Designing a nanobody against a MerR-type helix-turn-helix protein

The binder covers a mostly helical surface of its target, an HTH MerR-type domain-containing protein from Desulfobacterales. On this surface, a phenylalanine and several leucines lie among charged and polar side chains. The binder is a nanobody, which reaches the target with three loops, CDR1, CDR2 and CDR3.

Target sequence: MNIQDYSIGDTAKFSGASMKQIRNWEAKGYIPTADRVVSGDRSYRRFNLKQLELITSIKNLLDEGYTLPAAAEKAASEMR

Starting nanobody: QVQLVESGGGVVQPGRSLRLSCAASGSNYVLLSEGWYRQAPGKQRELVASIDYFGRSTNYADSVKGRFTISRDNSKNTMYLQMNSLKPEDTAVYYCYARVLRRGRGALASSVDYWGQGTQVTVSS

Backbone model:
């Protein structure tokens, strides 16, 4: 019953993508803009399970030789 | 496929301890989190304790805080629930669960939840 949010560090570890890749994909619009949560004096990205699945799928497709635009499009369309 | 096998349940007197184990087997998945639920007769299944794969984030039901401790041995791919100071209200079937991320169709990833068959814990004098 718990909806689990993941930090960018945990998202990277589970997906195999680097944090730099995840930030880049967000900036380029290949993944949705992550929610931000304020804790103390810092703001942190939070990713839900669906975003983790998407990011992991993109990474898997890149590892199979897809270009990033193709991987992002394929992962997004097939995960609906 | 992932299989979860519980052990360690039994009948004990109030105030005693039990240690439940949940061994996970299978391949081609990334474990995201796991935990223990319990279901007493006539009640809904409730979360007892959960832990992430790295052991950094634990969560406990209020009714068990201070008495139960969840832990994980990654080398044995086994999760434990140490249950101290047991009370009759802890009587239930205890289920382990795991949430995993696994490769689905094509290269796509999806999350899947797995449940064990349950182990009975009975606390009575």
């Amino acid at each position: 019953m718990n909806i689990q949010d993941y930090s960018i560090g945990d998202t990277a570890k589970f997906s195999g993508a680097s944090m730099k890749q995840i930030r880049n994909w967000e900036a380029k619009g290949y993944i949705p803009t992550a929610d931000r949560v304020v804790s103390g004096d810092r703001s942190y990205r939070r990713f839900n399970l669906k975003q983790l699945e998407l990011i992991t799928s993109i990474k898997n497709l890149l590892d199979e030789g897809y270009t990033l635009p193709a991987a992002a499009e394929k992962a997004a369309s097939e995960m609906r | 496929q992932v299989q979860l096998v519980e052990s360690g349940g039994g009948v004990v007197q109030p105030g005693r301890s039990l240690r439940l184990s949940c061994a996970a087997s299978g391949s081609n998945y990334v474990l995201l989190s796991e935990g223990w639920y319990r279901q007493a007769p006539g009640k809904q299944r409730e979360l007892v304790a959960s832990i992430d794969y790295f052991g950094r984030s634990t969560n406990y039901a209020d009714s068990v805080k201070g008495r139960f401790t969840i832990s994980r041995d990654n080398s044995k791919n086994t999760m434990y629930l140490q249950m101290n100071s047991l009370k009759p209200e802890d009587t239930a079937v205890y289920y382990c669960y795991a949430r995993v991320l696994r490769r689905g169709r094509g290269a796509l990833a999806s999350s899947v939840d797995y449940w064990g068959q349950g182990t009975q814990v009975t606390v009575s004098s």

Numbering runs sequentially along each chain, with no antibody scheme. All structures and binding outcomes here come from a model, and none is a measurement.

At the start, the binder's V30 and L32 in CDR1 and F54 in CDR2 gather around the target's F14, while the binder's R56 forms a salt bridge with the target's D10. CDR3 lies across target residues from L49 to E78. Each design mutates the baseline, meaning the best binder so far, and is compared with it. Mutations are always in the binder.

Design 1. L108Y with A109H is a large predicted loss for binding. In the baseline, these CDR3 residues sit close to the target: L108 rests on its A75 and E78, while A109 touches its T56 and hydrogen-bonds through the backbone to its S57. The model cannot place the mutant reliably. Two rings may be too bulky here, but either mutation could be responsible.

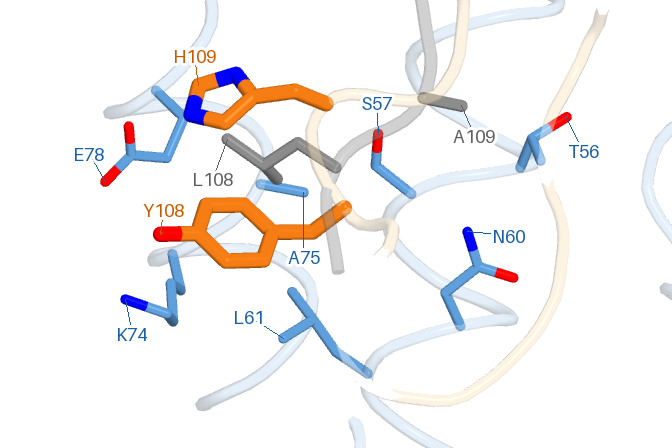
L108Y and A109H near the target's T56, S57, A75 and E78, with old side chains in gray, new ones in orange and target residues in blue. These views use one predicted model apiece and draw its polar contacts as dashes; some don't hold up in repeat predictions, and the text doesn't count them.

Design 2. If the binder undergoes L32Y, its complex with the target is expected to form far less readily. L32, in CDR1, nestles against the target's F14 and L52. With tyrosine, no dependable binding arrangement emerges. A longer, rigid side chain tipped with a hydroxyl probably fits this hydrophobic spot poorly.

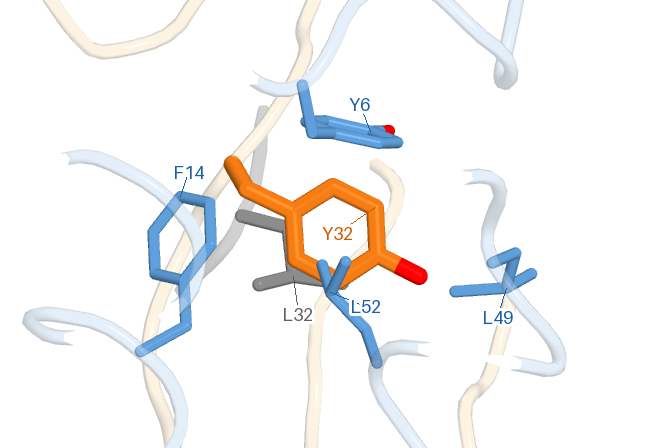
L32Y beside the target's Y6, F14, L49 and L52.

Design 3. In silico, the R105S variant's affinity is on par with the baseline. Neither arginine nor serine at this CDR3 position keeps a lasting contact with the target, so the positive charge appears dispensable.

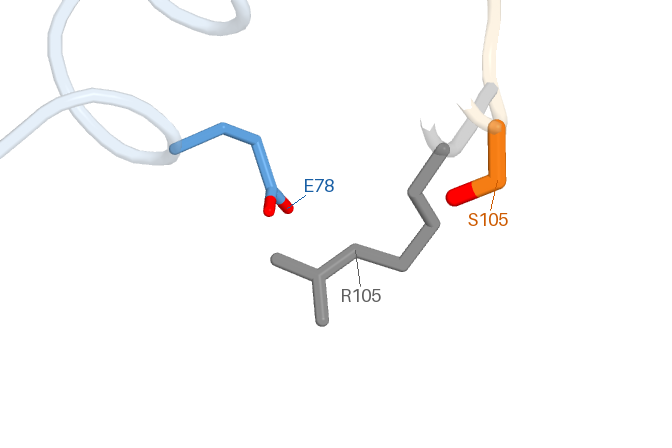
R105S, shown with the target's E78.

Design 4. Carrying R105F, the binder is predicted to attach about as firmly as before. Phenylalanine finds no stable partner either. Elsewhere, the binder's F54 picks up the target's D10 and the binder's R99 leaves the target's L49. A hydrophobic ring seems to offer little when it has no surface to bury itself against.

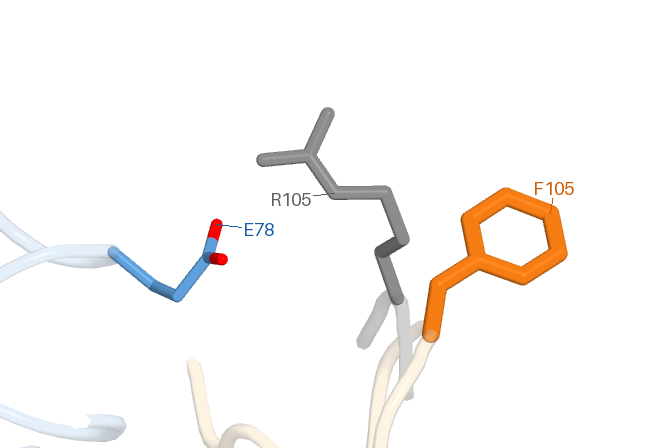
R105F, shown with the target's E78.

Design 5. For L108H with S111K, the computed verdict is a large loss. The pair replaces the leucine lying on the target's A75 and E78, and a CDR3 serine that touches the target's L49 and hydrogen-bonds to its E53. Lysine might seem a natural partner for that glutamate, but the model finds no convincing complex, and the two mutations cannot be judged separately.

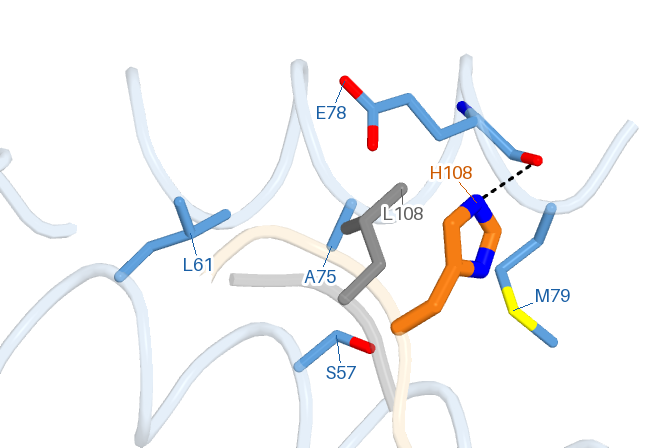
L108H among the target's S57, L61, A75, E78 and M79.

Design 6. Introducing L32F and A109Q sharply lowers the binder's predicted affinity. Both enlarge a contacting residue, the first against the target's F14 and L52, the second against its T56 and S57. The mutant's placement is too uncertain to read. Crowding at position 32 would agree with design 2, although the glutamine could equally be at fault.

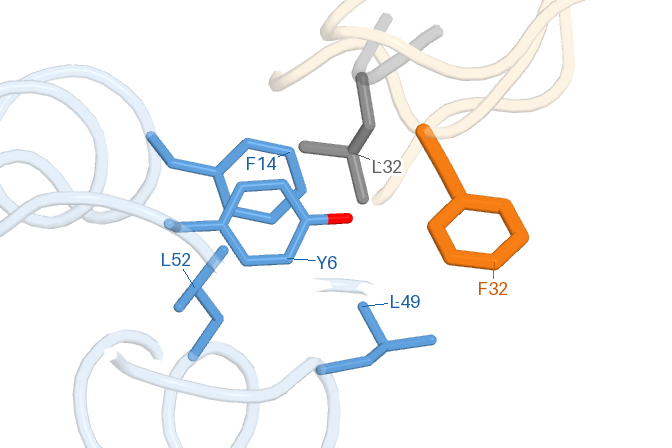
L32F beside the target's Y6, F14, L49 and L52.

Design 7. L101H is a large loss for modelled binding. L101, in CDR3, lies against the target's L52, E53 and T56, and with histidine the model no longer settles on a docking position. A flat, polar ring is probably a poor substitute for leucine's branched hydrocarbon in the middle of the interface.

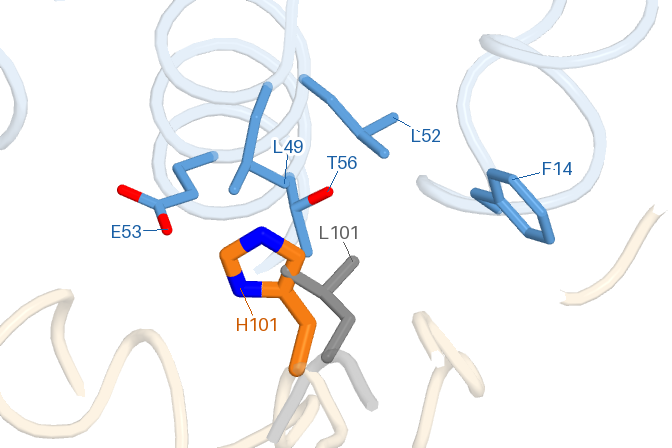
L101H among the target's F14, L49, L52, E53 and T56.

Design 8. If the binder undergoes Y29F, the complex is expected to form about as readily. This CDR1 residue has no persistent target contact with or without its hydroxyl. In CDR2, Y53 gains contact with the target's F14, and F54 with its D10, but these bring no clear benefit. The starting nanobody remains the baseline.

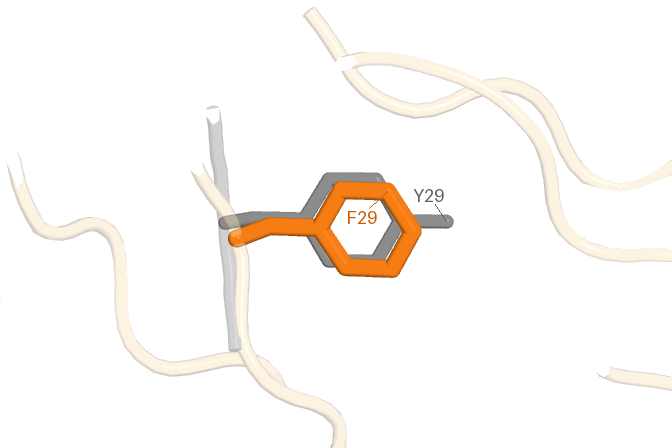
Y29F, with no target residue near enough to draw.

Design 9. In silico, the L108Q variant's affinity declines. Glutamine gives up leucine's hold on the target's A75 and E78, and the binder shifts. Its A107 lets go of the target's N60 and meets E78. The target's E64 loses its salt bridge to the binder's R103 and gains a backbone hydrogen bond from the binder's G106. A polar amide apparently cannot secure this part of the loop as leucine does.

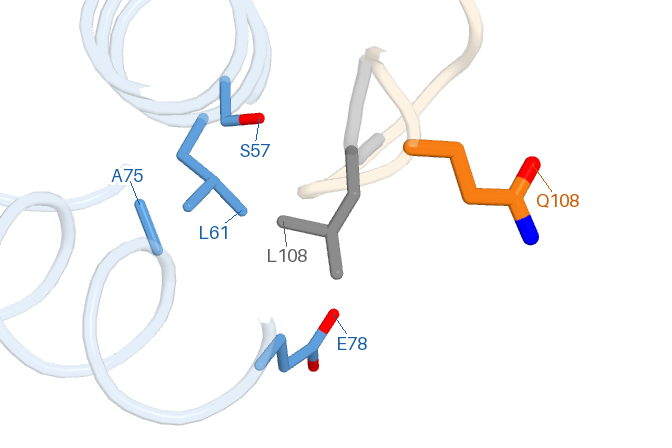
L108Q near the target's S57, L61, A75 and E78.

Design 10. Carrying L108I, the binder is predicted to attach more firmly. Where leucine meets the target's A75 and E78, isoleucine meets its E78 and M79. It is equally large and similarly hydrophobic, but branches nearer the backbone, a shape that may suit the methionine. The binder's Y53 and F54 also gain contacts with the target's F14 and D10, and its R103 trades the E64 salt bridge for a hydrogen bond to the backbone of the target's K13. The binder's R99 and A107 lose some packing. L108I joins the baseline.

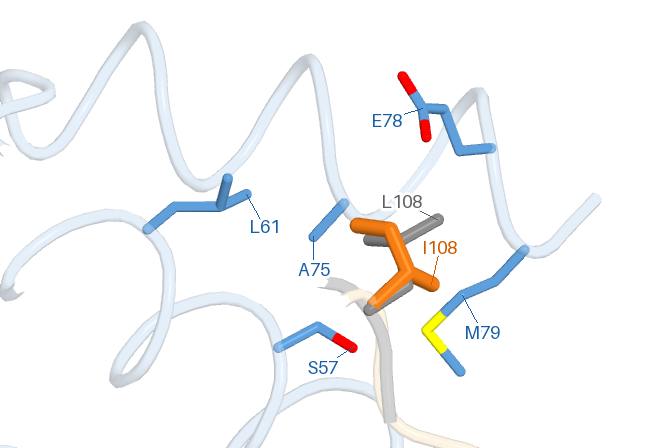
L108I near the target's S57, L61, A75, E78 and M79.

Design 11. For I108T, the computed verdict is a loss. Threonine touches the target's S57 and E78 but no longer reaches M79. The binder's Y53 also leaves the target's F14, and its R103 loses hydrogen bonds to the target's backbone. Threonine branches like isoleucine but is shorter and polar, which suggests that branching helps only with enough hydrophobic bulk.

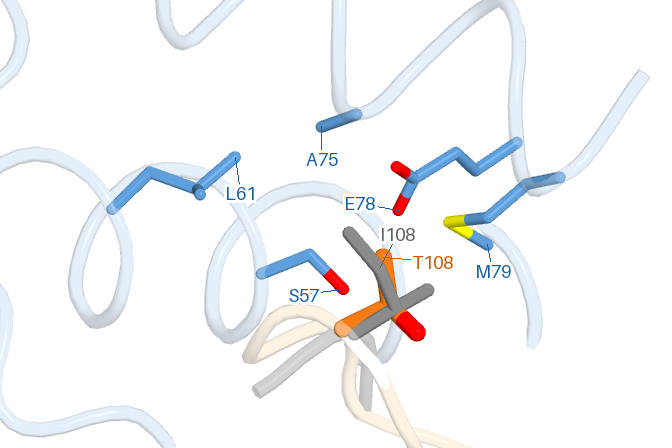
I108T near the target's S57, L61, A75, E78 and M79.

Design 12. Introducing F54Y leaves predicted affinity about where it is. The CDR2 phenylalanine lies against the target's D10, K13 and F14. Tyrosine adds a hydrogen bond to D10 but loses F14, while the binder's R56 loses its salt bridge to D10 and its Y53 reaches K13. The gains and losses plausibly cancel, and F54 stays.

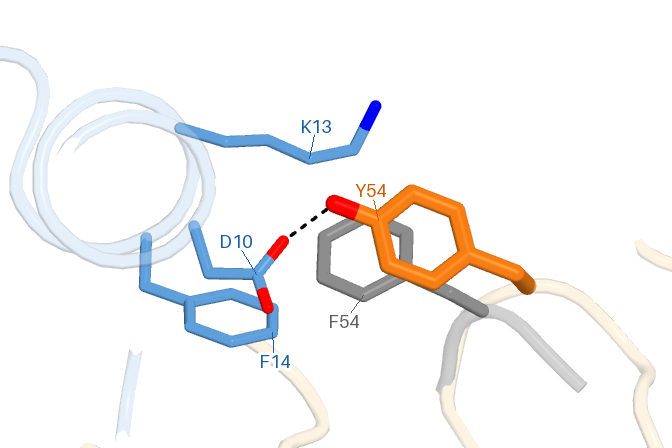
F54Y beside the target's D10, K13 and F14.

Design 13. S110G is a predicted loss for binding. Serine and glycine at this CDR3 position both merely graze the target's E53, so the contacts do not explain the result. Glycine may make the loop more flexible and thus costlier to fix in its bound shape.

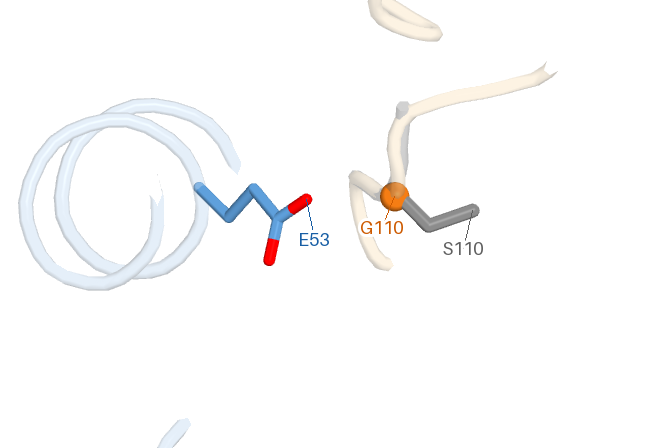
S110G near the target's E53.

Design 14. If the binder undergoes R99K and S111V, the complex is expected to form more readily. In CDR3, R99 only brushes the target's M1 and N2, and lysine makes no lasting contact. Valine gives up serine's side-chain hydrogen bond to the target's E53, keeps the backbone one, and presses against L49 and E53. The binder's L101 now reaches the target's F14, its A107 regains packing against N60, and its R103 moves to N60 from the target's K13 to S15 stretch. Valine's hydrophobic contact is a plausible cause, but neither mutation is tested alone. Both join the baseline.

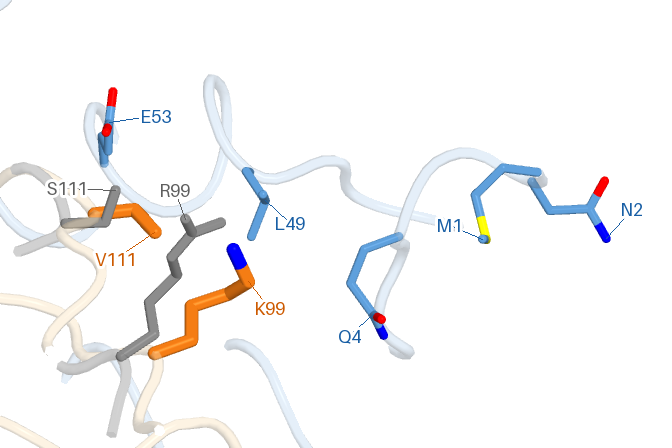
S111V and R99K with the target's M1, N2, Q4, L49 and E53.

Design 15. In silico, affinity declines when S110G is made on this new baseline. The position still only skims the target's E53. This time the binder's A107 loses its packing against the target's N60 and L61, and its R103 swings from N60 back toward K13, F14 and S15. The repeated loss suggests that serine supports the shape of the loop.

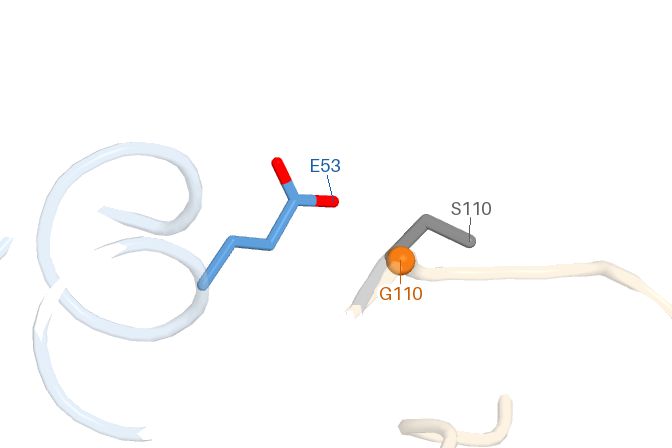
S110G on the updated baseline, near the target's E53.

Design 16. Carrying R103N, the binder is predicted to attach with about equal firmness. In CDR3, arginine leans on the target's N60, whereas asparagine hydrogen-bonds to it. One modest interaction seems to stand in for another, and R103 stays.

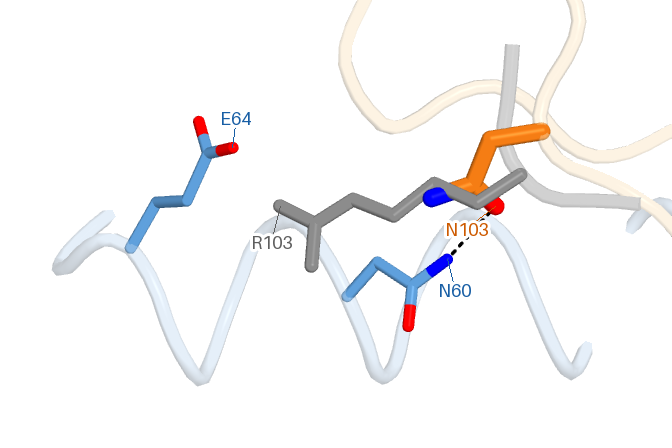
R103N near the target's N60 and E64.

Design 17. For L31I with A109I, the computed verdict is a large loss. L31, in CDR1, has only a glancing contact with the target's F14, while A109 sits against its T56 and S57. The mutant yields no trustworthy arrangement. Every design that enlarges A109 has fared this way, hinting at a tight space, but each also carries a second mutation.

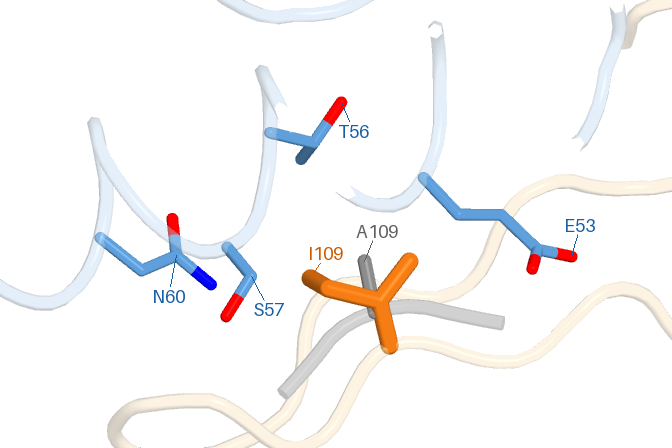
A109I beside the target's E53, T56, S57 and N60.

Design 18. Introducing G106N raises the binder's predicted affinity. Glycine at this CDR3 position lightly touches the target's L61 and K74, and asparagine adds a similarly faint contact with E78. Such marginal contacts do not account for the gain. Asparagine can adopt some of glycine's unusual backbone angles while being less flexible, so it may steady the loop. G106N joins the baseline.

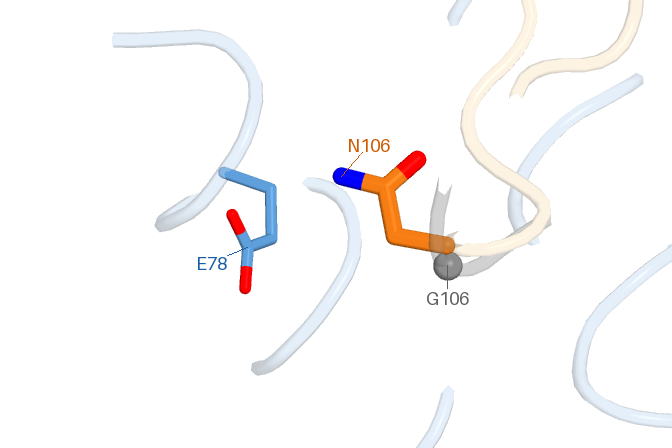
G106N, shown with the target's E78.

Design 19. A107Q is a loss for modelled binding. Alanine, in CDR3, fits against the target's N60 and L61, with a backbone hydrogen bond to N60. Glutamine keeps that bond and the L61 contact and extends to E64, but neither it nor the binder's R103 now rests against N60. The longer side chain probably disturbs a close fit, and A107 stays.

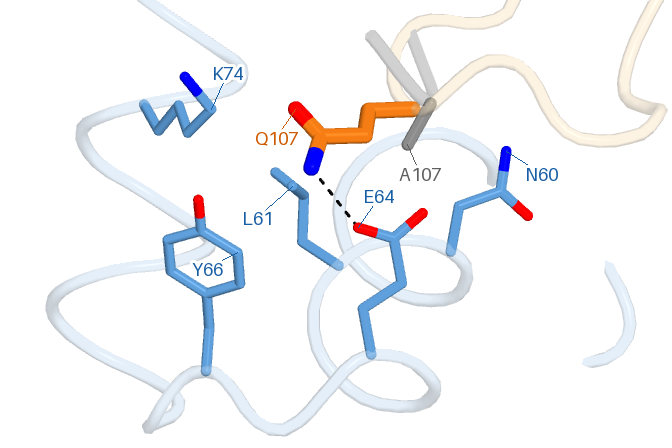
A107Q among the target's N60, L61, E64, Y66 and K74.

The best binder overall is design 18, which carries R99K, G106N, L108I and S111V. It is predicted to bind far better than the starting nanobody, and its interface is modelled with confidence.

Final nanobody: QVQLVESGGGVVQPGRSLRLSCAASGSNYVLLSEGWYRQAPGKQRELVASIDYFGRSTNYADSVKGRFTISRDNSKNTMYLQMNSLKPEDTAVYYCYAKVLRRGRNAIASVVDYWGQGTQVTVSS

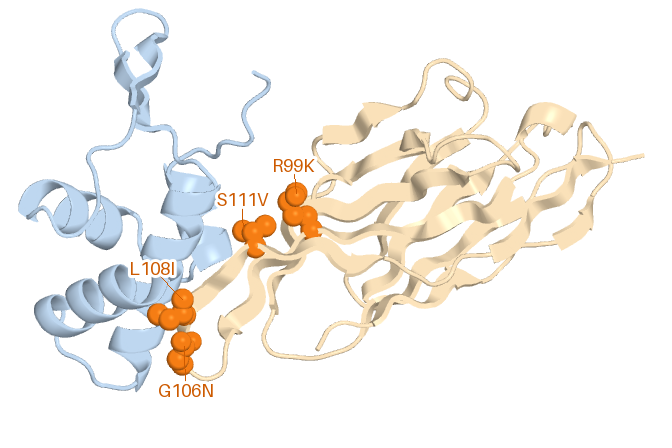
The whole final complex, with the target in pale blue, the binder in pale orange and the side chains that differ from the start as orange spheres.

What does this target want from a binder? The predictions favor hydrophobic side chains of well-matched size. The target's F14 is surrounded by the binder's V30, L32, Y53, F54 and L101. Leucine is favored at 32 and 101, which also share the target's L52, and tyrosine at 32 and histidine at 101 are to be avoided. Position 108 does best with isoleucine, which covers the target's A75, E78 and M79 in the final model, and less well with polar glutamine or threonine. Valine at 111, against the target's L49 and E53, is favored in combination with K99.

The predictions also favor a CDR3 that lies close to the target, with backbone hydrogen bonds from binder positions 107, 109 and 111 to the target's N60, S57 and E53. That means keeping alanine at 107 and, on less direct evidence, at 109. Serine at 110 and asparagine at 106 both do better than glycine despite little contact. The final binder has salt bridges from R56 to the target's D10 and from R103 to its E64, yet positions 54 and 103 accept alternatives that add a hydrogen bond, without predicted gain. Binder positions 29 and 105 stay off the interface and tolerate the substitutions tried.